A phenylalanine in a loop, just past the end of a helix, marks the site considered here, with charged side chains on the neighboring loops and strands. The target is an ACT domain-containing protein from Rhodospirillales, and the binder is a nanobody.

Target sequence: MTRPLPACATVYCFSILAEAEPGVMPRVLQLFAKRGLVPTRWHSDVTGQGGRELSIDVQVNGLDVAAGDYIARCLRQVFQVETVLTSQKHVGQQHQVQRQR

Starting nanobody: QVQLQESGGGLVQAGGSLRLSCAASGNDLSNYKMGWYRQAPGKERELVAGISSFGGTKYADSVKGRFTISRDNAKNTVYLQMNSLKPEDTAVYYCAVGRNGRLRYPADAAYWGQGTQVTVSS

A model of the two together, with the target as the first chain:
């Protein structure tokens, strides 16, 4: 009977830069899958000089800050990963979105 | 003005073990990728093992399960434990420090050690 709450409006965003090797994307995806998460957006490009870089943008709905930060730390432990930047987007009609400090 | 000093190389029988050390001076390298390359006669320098600033590791397929890379940031030192050595592991082993978050290719290295010879006899 309860409808999904419209107030769950936080999208956790990961911007990942890594070496362009075949095993990188499966390894990144596994970190989400083993936590039962399905990315709501996944976009990757091979970029950089000589096609050496792999840029991966991942979005996940409903991920709290602590879980997102933990995943970011796990991502940084992948040897081929160069940087992981995180951000949050607020989508919808949430009255109070800054409750974790 | 980073300097890398390798040690621990030598002659060992097949099946034996060696532990290489690479002590760094001149800068704190705890935020850098570090690794070991090797070069056998007539071959190109290849990455054997790498370790990121966060502890993530990578190994060449030929050494997986036999070699272990580790680092001690307090001593500014990286190690390569080499077990079950084979004659094909014979090479000069070089310590390297990556730049810009990379250390897959020799051109990625900002600093190199002088190298230490490892010879594995049958």
């Amino acid at each position: 009977m309860t409808r999904p709450l419209p107030a769950c409006a936080t999208v956790y965003c990961f911007s990942i830069l890594a070496e362009a090797e075949p095993g990188v994307m499966p390894r990144v995806l596994q970190l989400f899958a083993k936590r039962g998460l399905v990315p709501t957006r996944w976009h990757s490009d091979v970029t950089g000089q000589g096609g050496r870089e792999l840029s991966i943008d991942v979005q996940v709905n409903g991920l709290d800050v602590a879980a997102g930060d933990y995943i970011a730390r796990c991502l940084r432990q992948v040897f081929q990963v160069e940087t992981v930047l995180t951000s949050q987007k607020h989508v919808g009609q949430q009255h109070q979105v800054q409750r974790q400090r | 003005q980073v300097q890398l000093q390798e040690s621990g190389g030598g002659l060992v029988q097949a099946g034996g073990s060696l532990r290489l050390s690479c002590a760094a001076s001149g800068n704190d390298l705890s935020n850098y990728k570090m690794g070991w390359y090797r070069q056998a006669p007539g071959k190109e320098r290849e990455l054997v093992a790498g370790i990121s600033s966060f502890g993530g590791t990578k190994y060449a397929d030929s050494v997986k399960g036999r070699f272990t890379i580790s680092r001690d940031n307090a001593k500014n030192t990286v190690y390569l434990q080499m077990n079950s050595l084979k004659p094909e592991d014979t090479a000069v082993y070089y310590c390297a420090v990556g730049r810009n978050g990379r250390l897959r290719y020799p051109a990625d290295a900002a600093y190199w050690g002088q190298g230490t010879q490892v010879t594995v006899s049958s």

All structures and binding effects below are computed rather than measured, and they may be mistaken. Numbering is sequential along each chain, not by an antibody scheme. Substitutions are always in the nanobody, and each mutant is built on and compared with the running best, initially the starting design.

## Mutant 1: G56N

G56, in CDR2, grazes target Q77 and F79. Replacing it with asparagine is computed to be strongly unfavorable. No reliable binding pose emerges, perhaps because the loop needs glycine's flexibility or lacks room for a side chain.

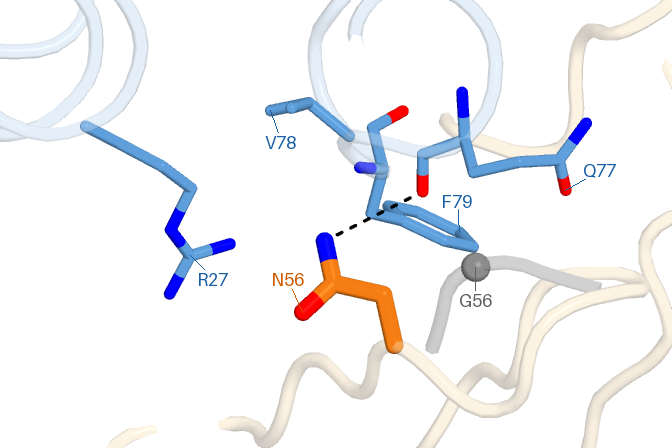
G56N beside target Q77 and F79, with the old side chain gray, the new one orange and target residues blue. In every panel, a dashed line is a polar contact in that particular model; the text goes by what most predictions agree on, which may be fewer bonds.

## Mutant 2: K33F + L103M

K33, in CDR1, lies against target F79 and hydrogen-bonds to its backbone, while L103, in CDR3, brushes target E19 and F79. The pair is computed to be very unfavorable, leaving no dependable pose. Phenylalanine cannot donate lysine's hydrogen bond, though either substitution could be responsible.

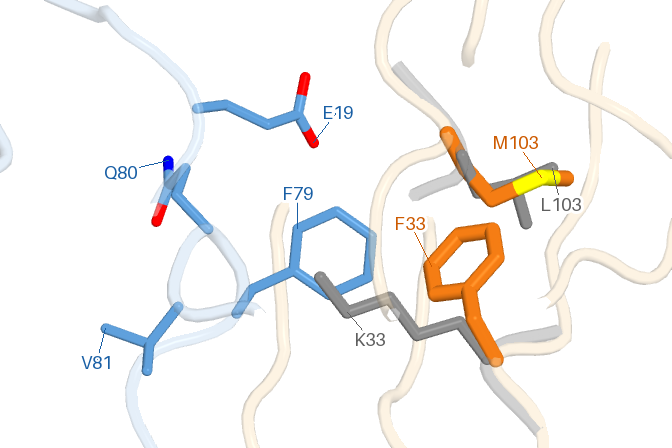
K33F + L103M laid onto the earlier pose, near target E19, F79 and Q80.

## Mutant 3: K58V + D108Q

K58, in CDR2, rests on target F79 and forms a salt bridge with E21. D108, in CDR3, pairs with target R52 but lies near the like-charged E19. The computed effect is strongly unfavorable, and the pose becomes uncertain. Both bridging charges disappear together, so their importance cannot be separated.

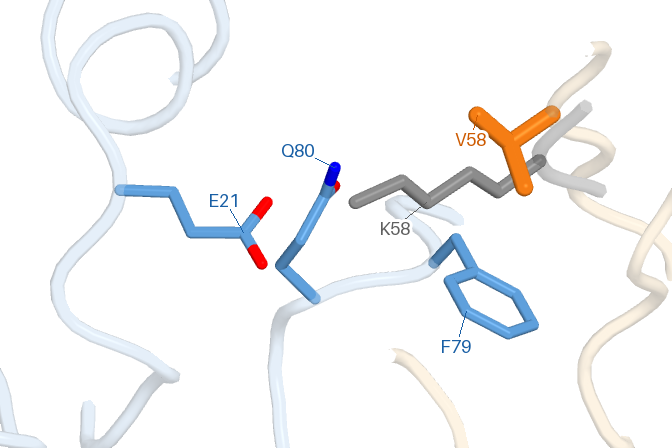
K58V near target E21, F79 and Q80.

## Mutant 4: R102N

In CDR3, R102 forms a salt bridge with target E53, close to the positive charge of target R52. Asparagine is computed to be unfavorable and yields no trustworthy pose. The short polar side chain may give up the bridge without offering useful packing in return.

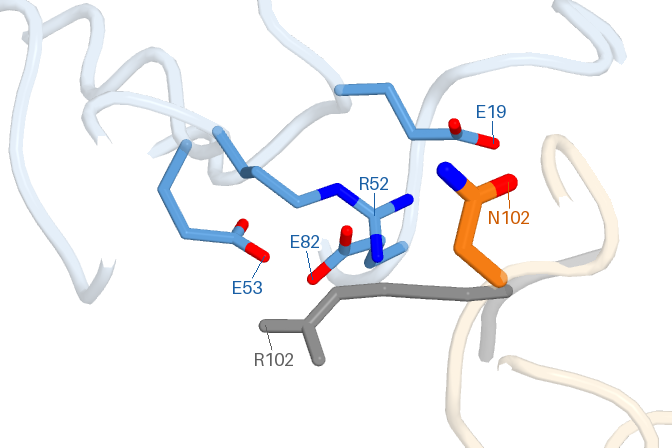
R102N laid onto the earlier pose, among target E19, R52, E53 and E82.

## Mutant 5: G50S + Y105R

G50, in CDR2, just reaches target F79, and Y105, in CDR3, lies against target R52. This combination is computed to be highly unfavorable, with no convincing pose. Serine may crowd the phenylalanine, or the new arginine may repel the target's.

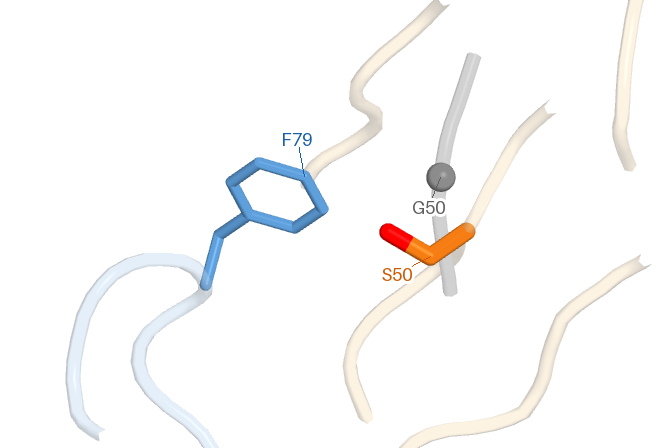
G50S beside target F79.

## Mutant 6: K58H + L103I

K58 contacts target E21 and F79, while L103 only skims E19 and F79. The mutant is computed to be about neutral and is not kept. H58 loses the salt bridge, but it and I103 both pack against F79, suggesting that the bridge is dispensable.

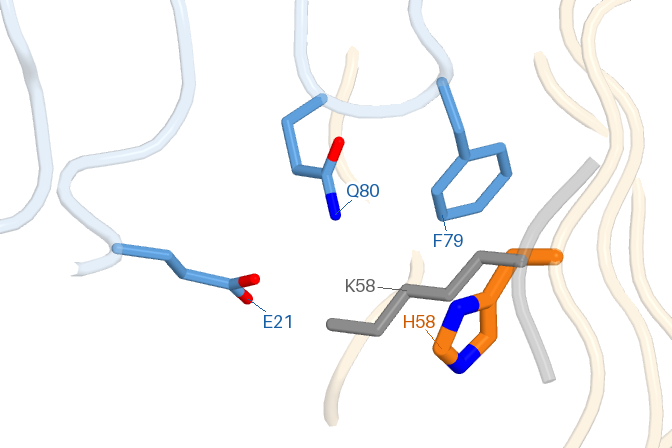
K58H near target E21, F79 and Q80.

## Mutant 7: R102G + Y105R

R102 bridges to target E53, and Y105 leans on target R52. Changing both is computed to be strongly unfavorable, and no clear pose remains. Glycine removes a side chain's contacts while arginine adds positive charge near target R52, and either could be costly.

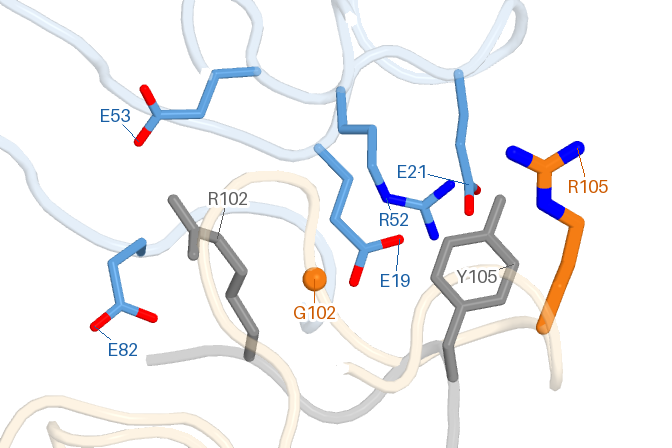
R102G + Y105R near target E19, R52 and E53.

## Mutant 8: G56R + L103R

G56 and L103 lightly touch target F79, and respectively Q77 and E19. The two arginines are computed to be very unfavorable. The pose is again unreliable, consistent with limited room at position 56, although L103R may contribute.

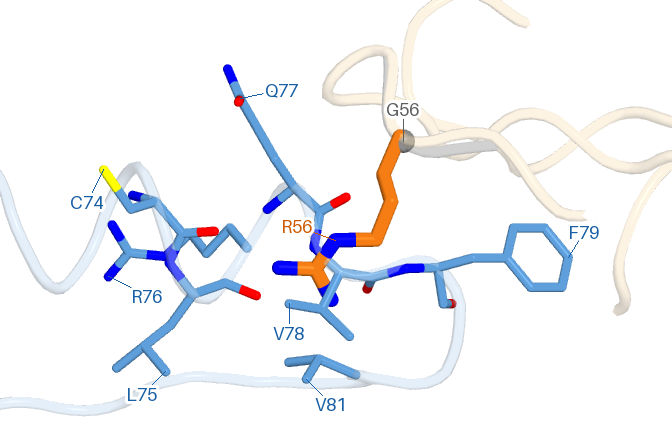
G56R laid onto the earlier pose, near target R76, Q77, V78 and F79.

## Mutant 9: S52N + F54Y

In CDR2, S52 grazes target R76 and F79, and F54 rests on the helix residues R76 and Q77. This pair is computed to be strongly favorable and becomes the running best.

The nanobody's N52 packs against target F79 and hydrogen-bonds to the backbone of R76, V78 and F79. Y54 lies on target R76 and T83, and its backbone bonds to Q77. Elsewhere, G56 gains a backbone hydrogen bond to target Q77, and K33 bonds to the backbone of target Q80. Helix ends often expose unpaired carbonyls, which plausibly suit asparagine's amide, but the credit belongs to the pair.

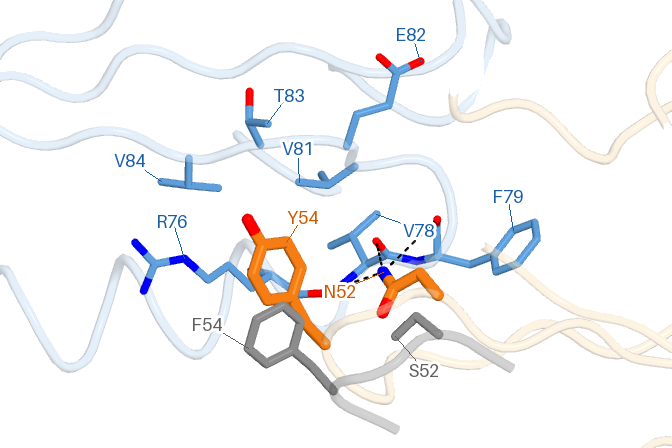
S52N + F54Y against target R76, V78, F79 and T83.

## Mutant 10: G50N + I51M

Both CDR2 residues make only marginal contact with target F79. The computed outcome is strongly unfavorable. N50 now packs against F79 and M51 remains peripheral, but K58 loses its bridge to target E21 and Y105 leaves target R52. Added bulk may shift the whole nanobody.

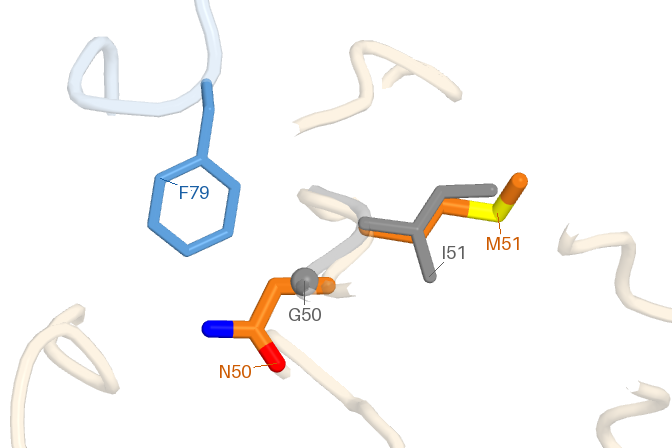
G50N + I51M beside target F79.

## Mutant 11: G50S + L103F

G50 and L103 each brush target F79, with L103 also near E19. Enlarging both is computed to be highly unfavorable, with no credible pose. Crowding at position 50 would fit mutants 5 and 10 too, though G50 is never changed alone.

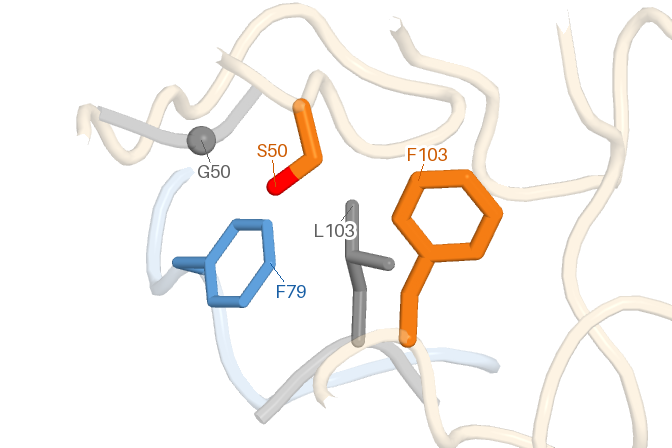
G50S + L103F beside target F79.

## Mutant 12: K58H

K58 still contacts target E21 and F79. Histidine alone is computed to make little difference, so lysine stays. H58 retains the F79 packing without the salt bridge, again suggesting that this charge pair contributes little.

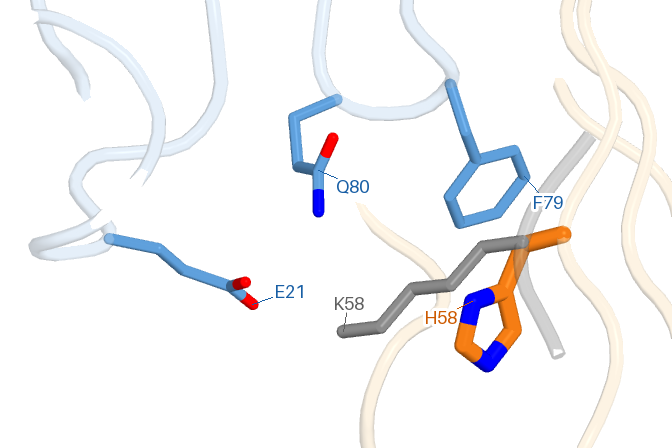
K58H alongside target E21, F79 and Q80.

## Mutant 13: N100R

N100, in CDR3, scarcely reaches target E53 and E82. Arginine is computed to be roughly neutral and is not carried forward. It forms a salt bridge with E53, while Y54 loses contact with target T83. The changes may cancel, or the bridge may be worth little against competing water.

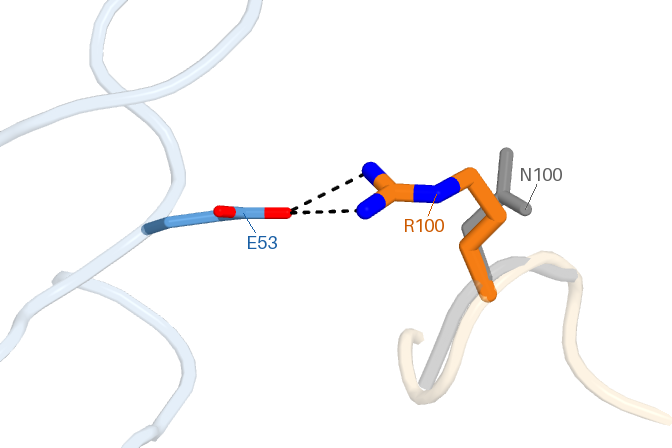
N100R near target E53.

## Mutant 14: I51N

I51 makes glancing contact with target F79. The change to asparagine is computed to be unfavorable. That contact stays marginal, and G56 loses its hydrogen bond to target Q77. Isoleucine here usually faces the nanobody's core, so a polar replacement may unsettle CDR2.

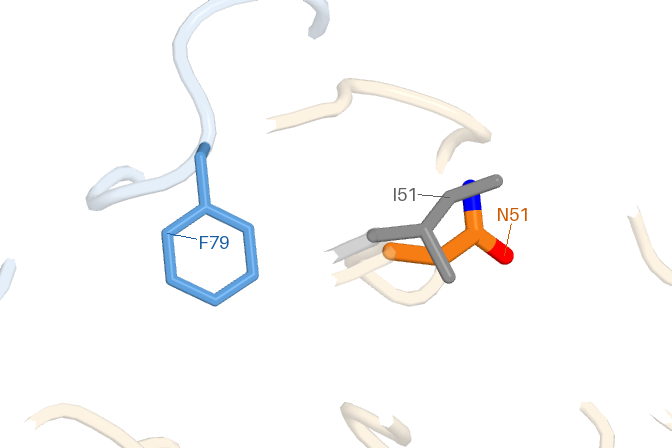
I51N near target F79.

## Mutant 15: N52R

The nanobody's N52 packs on target F79 and bonds to the backbone of R76, V78 and F79. Arginine is computed to be strongly unfavorable.

It keeps those bonds, adds one to the backbone of target V81, and packs along R76 through F79, while CDR3 also gains contacts. However, Y54 moves from target R76 and T83 to Q77, and K33 loses its bond to target Q80. The long side chain apparently gains its contacts by displacing its neighbors.

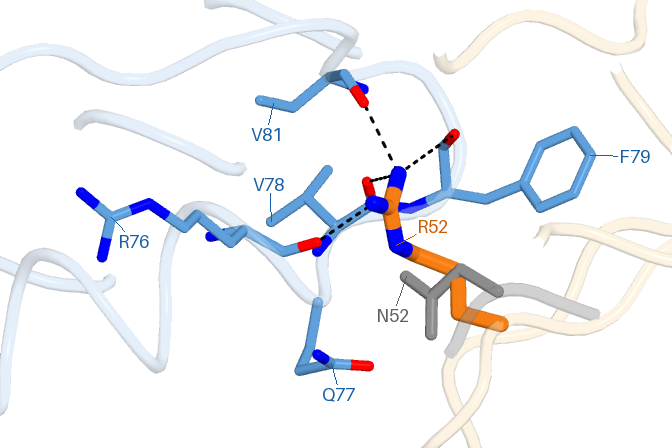
N52R against target R76 through F79 and V81, with the old binder laid onto the new pose.

## Mutant 16: R102L

In the running best, R102 packs against target E19 and R52 and bridges to E53. Leucine is computed to be favorable, and this mutant becomes the running best.

L102 keeps the packing and sheds both the bridge and the like-charge contact with target R52. Nonpolar bulk without repulsion may be what matters, which would fit the poorer asparagine in mutant 4, though that has a different background. G56's bond to target Q77 also disappears, so its loss alone is unlikely to explain mutant 14.

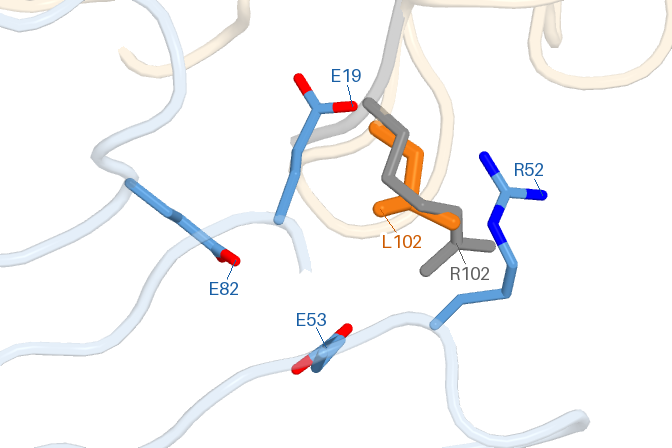
R102L among target E19, R52, E53 and E82.

## Mutant 17: I51M + Y54S

I51 grazes target F79. Y54 packs on target R76 and T83, bonds through its backbone to Q77, and now also bonds to the backbone of V84. The pair is computed to be unfavorable.

M51 remains peripheral. S54 keeps the R76 and Q77 contacts but loses T83 and V84, and K33 loses its bond to target Q80. Serine is probably too short to reach the strand, although methionine may share the cost.

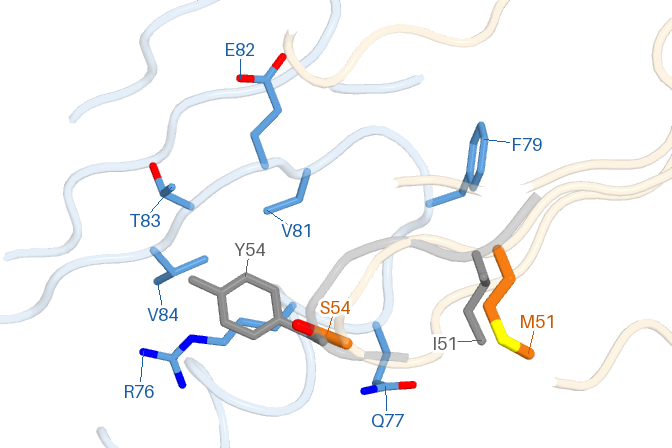
I51M + Y54S near target R76, F79, T83 and V84.

## What the target wants

The best design overall is mutant 16, carrying S52N + F54Y + R102L. It is computed to be much more favorable than the start, with moderate confidence in its interface.

Final nanobody: QVQLQESGGGLVQAGGSLRLSCAASGNDLSNYKMGWYRQAPGKERELVAGINSYGGTKYADSVKGRFTISRDNAKNTVYLQMNSLKPEDTAVYYCAVGRNGLLRYPADAAYWGQGTQVTVSS

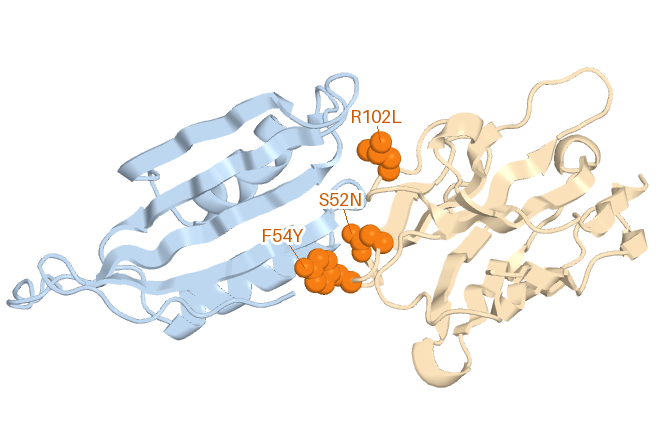
The final complex, with the target pale blue, the nanobody pale orange and side chains that differ from the start as orange spheres.

The predictions favor surrounding target F79 and hydrogen-bonding to the backbone around it. The nanobody does this with a compact amide at 52 and a long donor, lysine, at 33, which also bridges to target E19 in the final model. Tyrosine at 54 spans from the target's helix to its strand, while either lysine or histidine at 58 can rest on F79.

In CDR3, the models favor nonpolar leucine at 102 against target E19 and R52. Y105 and D108 also engage target R52, and R104 pairs with target E21, although their individual contributions are untested.

The predictions argue for keeping glycine at 56, probably glycine at 50, and isoleucine at 51. They discourage arginine at 52 and, less certainly, arginine at 105 or a small residue at 54. An extra salt bridge or a larger contact patch does not by itself improve predicted binding.